Biochemist: What is the target, and where does the nanobody sit on it?

Structural biologist: It is the ribonuclease VapC from Devosia, possibly just one domain. The site is mostly helical, with an exposed tryptophan amid many charged side chains. All structures and binding changes here are computed, and none is confirmed by measurement.

Biochemist: The target sequence is: MSGFLIDTNVVSETRKRNASPAAMDYLSRLESEHTYISVLTLGELRRGVVAKQATDKIMAAEFQSWLDDIEREYVGRTLTITAEIAHRWGEITSDRTRPVVDSLIAATAIVHGLTVVTRNVRDYQTLGIPVINPWN

The starting nanobody is: EVQLVESGGGLVQAGESLRLSCAASGSTSGIKSMGWYRQPPGKQREGVAAIFRNGYELYAESVKGRFAISKANAKNTVYLQMNSLRPEDTAVYYCKVLKFLRFYWGQGTQVTVSS

Predicted complex (target, then binder):
Amino acid sequence: MSGFLIDTNVVSETRKRNASPAAMDYLSRLESEHTYISVLTLGELRRGVVAKQATDKIMAAEFQSWLDDIEREYVGRTLTITAEIAHRWGEITSDRTRPVVDSLIAATAIVHGLTVVTRNVRDYQTLGIPVINPWN
Amino acid sequence: EVQLVESGGGLVQAGESLRLSCAASGSTSGIKSMGWYRQPPGKQREGVAAIFRNGYELYAESVKGRFAISKANAKNTVYLQMNSLRPEDTAVYYCKVLKFLRFYWGQGTQVTVSS
């Protein structure tokens, strides 16, 4: 057990001008060695960088620099999609079509016994896993 | 925590110049970049210029040749020299600092360019 899987929307909050004080405070109180991200979060963040390159090269360059820091901070705490996680994903999505990335993150949390920290509590409550919304 | 205070905004006529400054204070070690973003009326915030720790400068195409970013040798103040201002440069200008995992933003300073 224990630790926290930090969802993409929570990680992204750290770069916002109007970042939620509650969310930032919650993150600051977590012990860093007990926080994890999914490799899929790196992909989602990189997708955001690429999408921005055509419209705002300043923002894209700074997002990429920030993403590089996230990767370095989470070396050893970035969880990959293993065969065990893929099997669990198949089990929890067998009843109907679900968003693939969210359900893989949920399966990752189940296999590792982690609590998901996210703004989108509804995406995870239907999958029966512990979830915290740091916005309150 | 990093605190940012912008100054130098105001009302000017097209073709004139302004110089914005932004002083960073607090826990300022480890700053990777400092820069300026702007939010024109009714539009989304957009990047204007950034200067990285290694001295690399990056500019939006709309301001290249007119704006120049620089920082003081003290390393905690960034400047934006805005020359040949146009009405479309009217915006709230925000100072920004990227430090380890987090962006820090100033409160913003209004720049208004009348025709």

We number each chain sequentially, without an antibody scheme, and call the best design so far the template. What happens with K32R in CDR1 plus L101F in CDR3?

Structural biologist: That variant ranks far lower, with no reliable placement on the target. Binder Lys32 originally forms a salt bridge with target Asp69, while Leu101 lies against Asp69, Ile70 and Glu73. Either larger replacement might fit poorly.

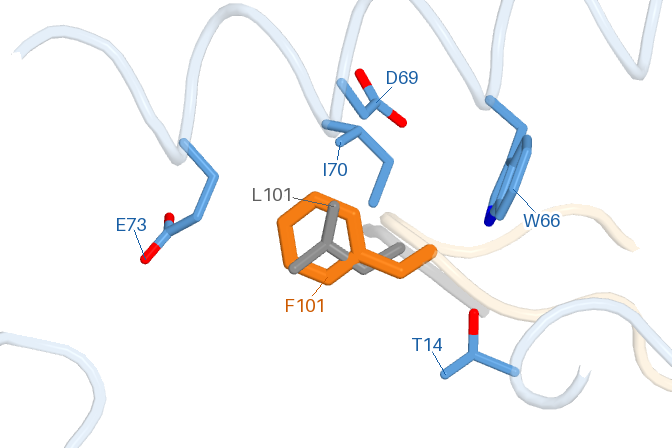
L101F near target Trp66, Asp69, Ile70 and Glu73, with the old side chain gray, the new one orange and target residues blue. Dashes in these pictures mark polar contacts in a single prediction; the text follows the consensus of the predictions, so the two can differ.

Biochemist: And F103R, in CDR3?

Structural biologist: It is expected to be a much weaker binder, and its position is uncertain. Binder Phe103 rests against target Arg15, Glu62 and Trp66. Arginine gives up that aromatic packing and may be repelled by Arg15.

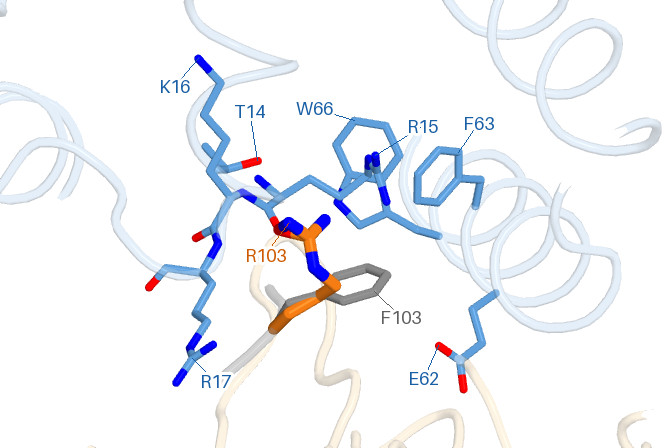
F103R with target Thr14, Arg15, Glu62 and Trp66.

Biochemist: What about F52W, in CDR2?

Structural biologist: This ranks higher and becomes the template. Phenylalanine touches only target Glu62; tryptophan also reaches Ala61 and hydrogen-bonds to Ser65. Its broader ring and NH donor probably suit this helix face.

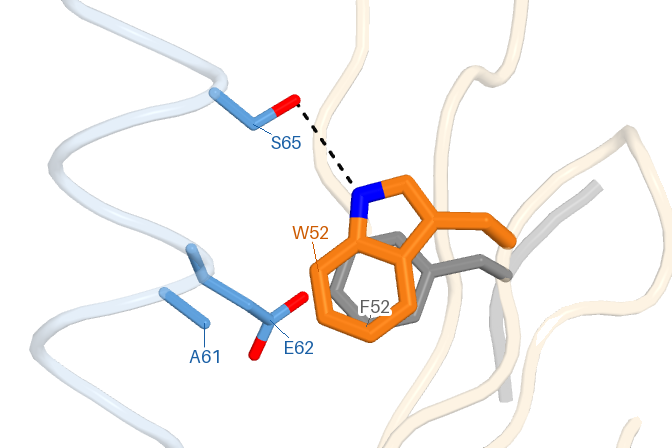
F52W with target Ala61, Glu62 and Ser65.

Biochemist: How do S33D in CDR1 and R102P in CDR3 fare together?

Structural biologist: They rank far lower, without a dependable model of the complex. Binder Ser33 hydrogen-bonds to target Glu62, which could repel aspartate. Binder Arg102 touches target Thr14 and Met24, and proline could distort its loop. The effects can't be separated.

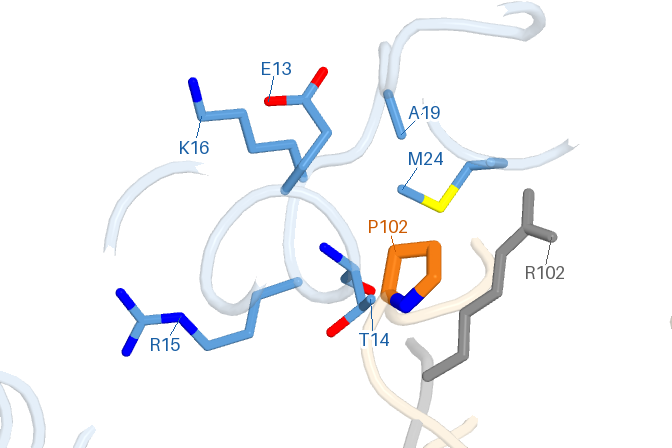
R102P, laid onto the earlier design's pose, near target Thr14 and Met24.

Biochemist: Suppose the template takes W52N.

Structural biologist: A much weaker binder is expected, with no clear docking arrangement. Asparagine can donate hydrogen bonds, but probably lacks the reach and surface to replace tryptophan against target Ala61, Glu62 and Ser65.

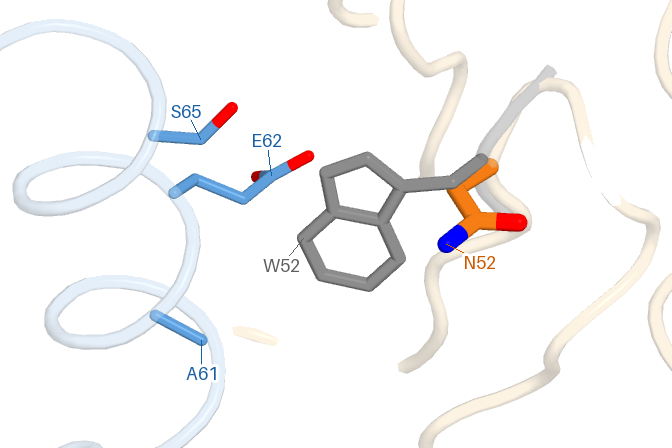
W52N with target Ala61, Glu62 and Ser65.

Biochemist: What does K32Y do?

Structural biologist: It ranks far lower, and the binder can't be placed with confidence. Lysine hydrogen-bonds to target Ser65 and pairs with Asp69. Neutral tyrosine can't make that salt bridge, and its rigid ring may also be awkward here.

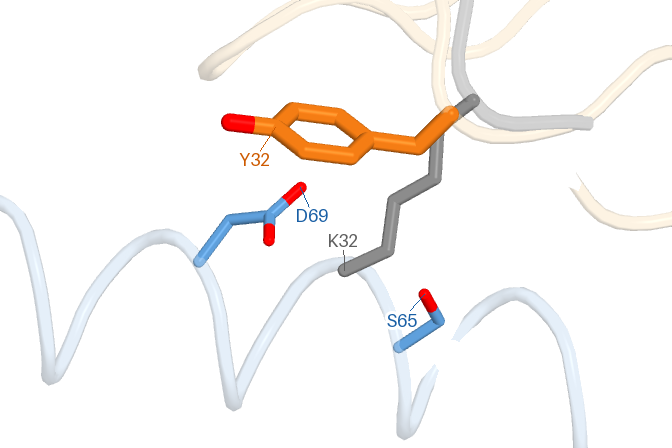
K32Y with target Ser65 and Asp69.

Biochemist: And L101I with F103I?

Structural biologist: Again the variant ranks far lower, its orientation unresolved. Both isoleucines are hydrophobic but branch next to the backbone. That might disturb the binder's backbone hydrogen bonds to target Thr14 and Trp66, though losing the Phe103 ring could matter too.

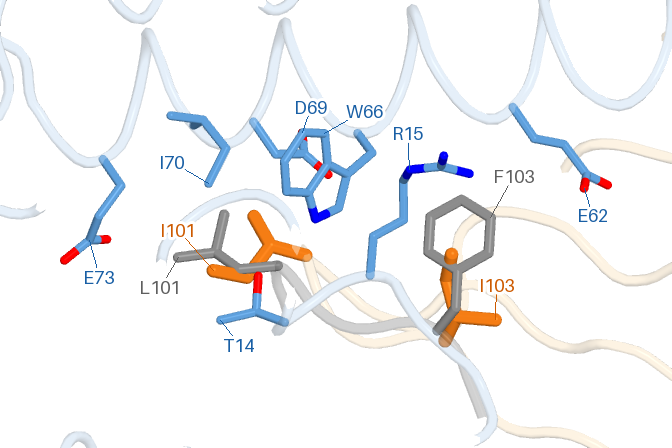
L101I and F103I with target Thr14, Arg15, Trp66 and Ile70.

Biochemist: What about L101K?

Structural biologist: It is expected to be a stronger binder and is the new template. Lysine keeps leucine's packing against target Asp69, Ile70 and Glu73 and the backbone hydrogen bonds to Thr14 and Trp66, adding one to Asp69. Its positive charge plausibly suits the acidic surroundings, although no salt bridge appears.

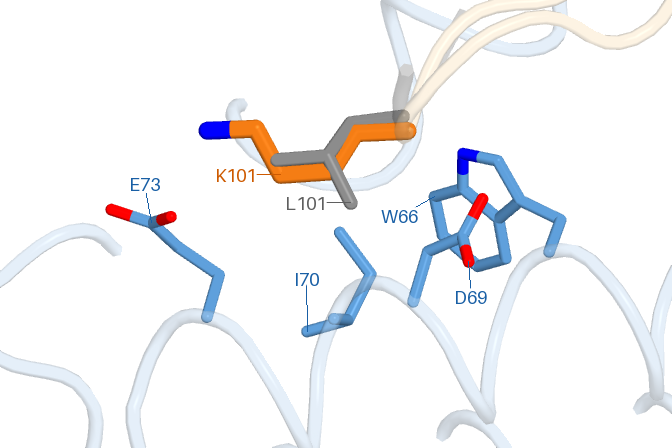
L101K with target Trp66, Asp69, Ile70 and Glu73.

Biochemist: How does F103Y compare?

Structural biologist: It ranks lower. Tyrosine stays against target Arg15 and Trp66, but trades packing on Glu62 and Phe63 for hydrogen bonds to their backbone. Those bonds may not repay the cost of burying a hydroxyl.

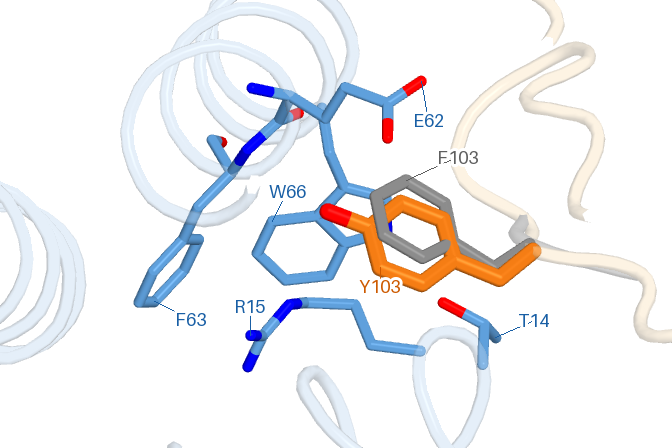
F103Y with target Arg15, Glu62, Phe63 and Trp66.

Biochemist: And Y59R, in CDR2?

Structural biologist: The ranking is essentially unchanged, so the template stays. The backbone hydrogen bond to target Lys57 disappears, as does binder Leu58's contact with it, and arginine only grazes target Ile58. The contacts don't explain why this costs so little.

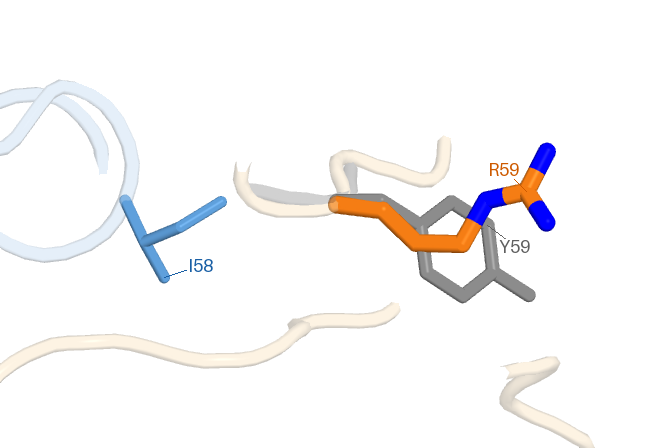
Y59R with target Ile58.

Biochemist: What comes of K101V?

Structural biologist: Valine is expected to make a much weaker binder. It still touches target Asp69 and Ile70, but loses Glu73 and the backbone hydrogen bond to Asp69. Uncharged leucine does reach Glu73, so length and branching probably matter as well as charge.

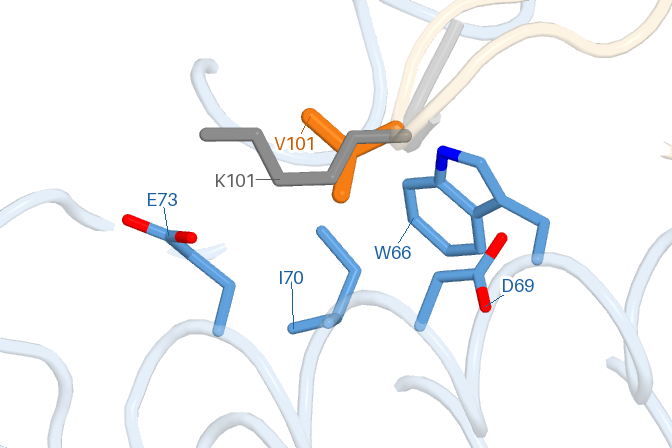
K101V with target Trp66, Asp69, Ile70 and Glu73.

Biochemist: And L98F with K101A, both in CDR3?

Structural biologist: The pair ranks lower. Binder Phe98 touches target Ser65 and Trp66, as leucine does. Ala101 retains only the backbone hydrogen bond to target Asp69, losing the packing there and on Ile70 and Glu73. That is a plausible cause, but neither mutation is isolated.

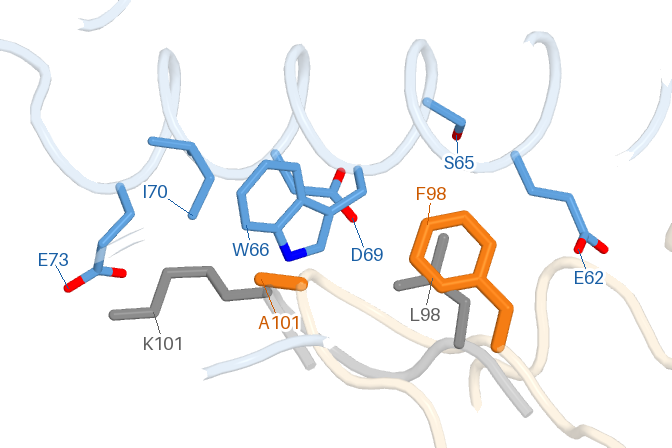
K101A and L98F with target Ser65, Trp66, Asp69, Ile70 and Glu73.

Biochemist: What about L58R in CDR2 with F100N in CDR3?

Structural biologist: A weaker binder is expected. Binder Leu58 nestles against target Lys57 and Ile58, which arginine merely brushes, and Asn100 loses phenylalanine's faint contact with target Asp69 and Glu73. Binder Tyr59 and Glu61 also lose their bonds to Lys57, perhaps because the new positive charge displaces it.

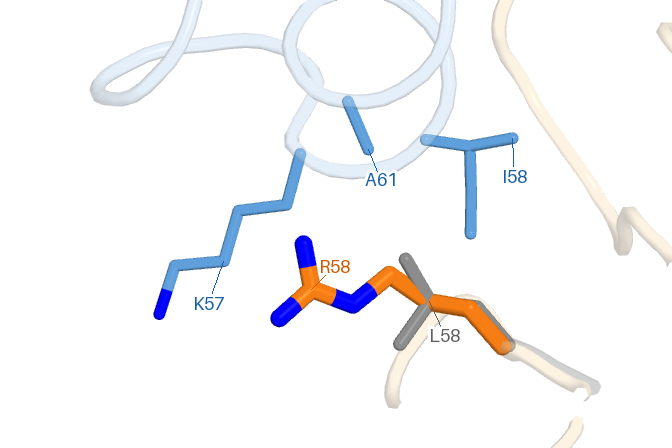
L58R with target Lys57, Ile58 and Ala61.

Biochemist: And L58Y with L98E?

Structural biologist: This variant ranks far lower, with no trustworthy bound arrangement. Glutamate replaces a leucine lying on target Ser65 and Trp66, bringing negative charge near Glu62 and Asp69. Tyrosine might also crowd target Lys57 and Ile58, so the cause is uncertain.

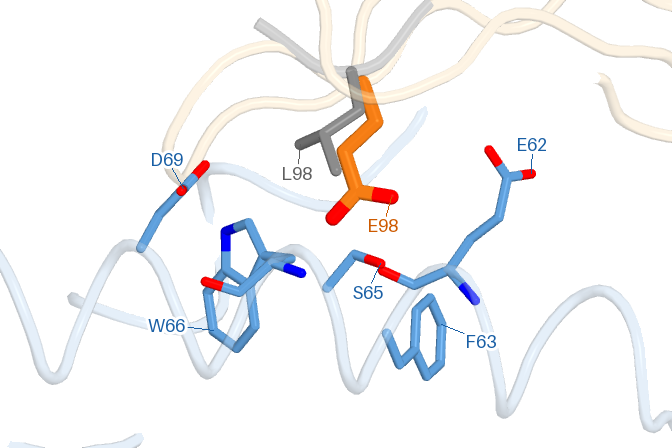
L98E, laid onto the earlier design's pose, near target Glu62, Ser65, Trp66 and Asp69.

Biochemist: How about S33I with L98M?

Structural biologist: Together they rank higher and are carried forward. Binder Ile33 replaces serine's hydrogen bond to target Glu62 with packing, while Met98 keeps leucine's contacts with Ser65 and Trp66. Binder Phe100 settles against target Asp69, though Trp52 and Ala50 lose contact with Glu62. A snugger nonpolar fit may be responsible, but neither mutation can take the credit alone.

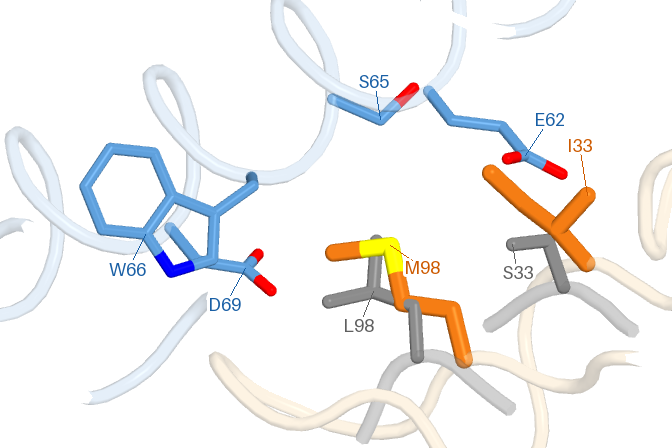
L98M and S33I with target Glu62, Ser65, Trp66 and Asp69.

Biochemist: What does M98H do?

Structural biologist: It ranks about level, and methionine stays. Histidine keeps the packing on target Ser65 and Trp66 and adds hydrogen bonds to Ser65 and Asp69. Meanwhile binder Trp52 loses its bond to Ser65 and Phe100 its contact with Glu73, so gains and losses may cancel.

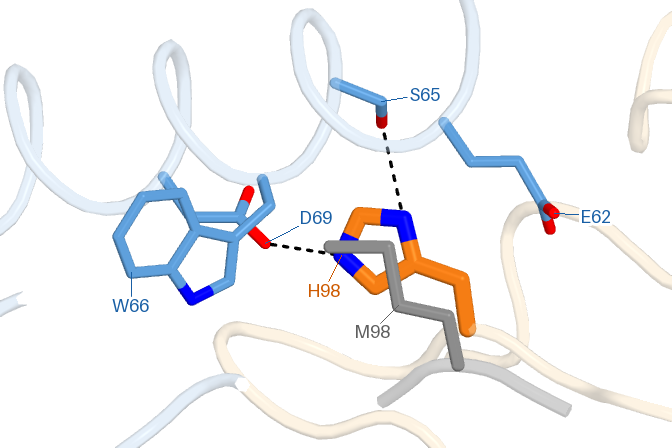
M98H with target Glu62, Ser65, Trp66 and Asp69.

Biochemist: Which design is best overall?

Structural biologist: The one carrying S33I, F52W, L98M and L101K. It is expected to be a far stronger binder than the start, and its interface is modelled confidently.

Its sequence is: EVQLVESGGGLVQAGESLRLSCAASGSTSGIKIMGWYRQPPGKQREGVAAIWRNGYELYAESVKGRFAISKANAKNTVYLQMNSLRPEDTAVYYCKVMKFKRFYWGQGTQVTVSS

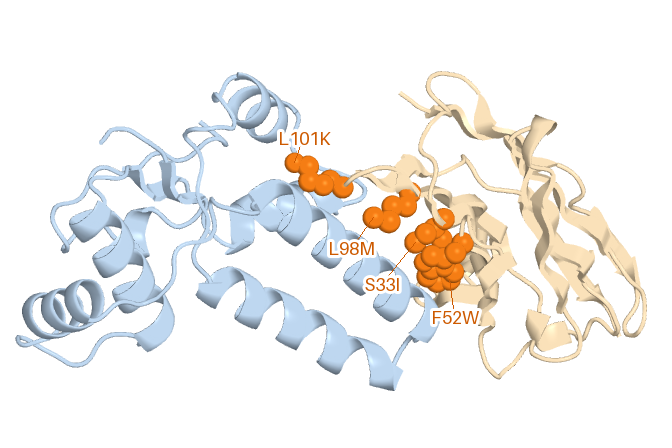
The final complex, with the target pale blue, the binder pale orange and side chains that differ from the start as orange spheres.

Biochemist: So what does this target want from a binder?

Structural biologist: The predictions favor covering the helix from target Lys57 to Glu73 with nonpolar surface and well-placed positive charges. On the binder, that means tryptophan at 52 reaching target Ser65, phenylalanine at 103 between Arg15 and Trp66, and a long side chain at 101, preferably lysine, across Asp69, Ile70 and Glu73. Ile33 and Met98 are favored as a pair, with histidine tolerated at 98.

Binder Lys32 and Lys96 form salt bridges with target Asp69 and Glu62, and binder Tyr37 and Leu58 cover target Ile58, though Lys96 and Tyr37 are never varied. Position 59 tolerates arginine.

The predictions disfavor asparagine at 52, tyrosine at 32, valine at 101, and arginine or tyrosine at 103. Acidic residues at 33 and 98 look risky too, although they appear only alongside other mutations. Extra hydrogen bonds bring no expected gain when they come at the cost of packing.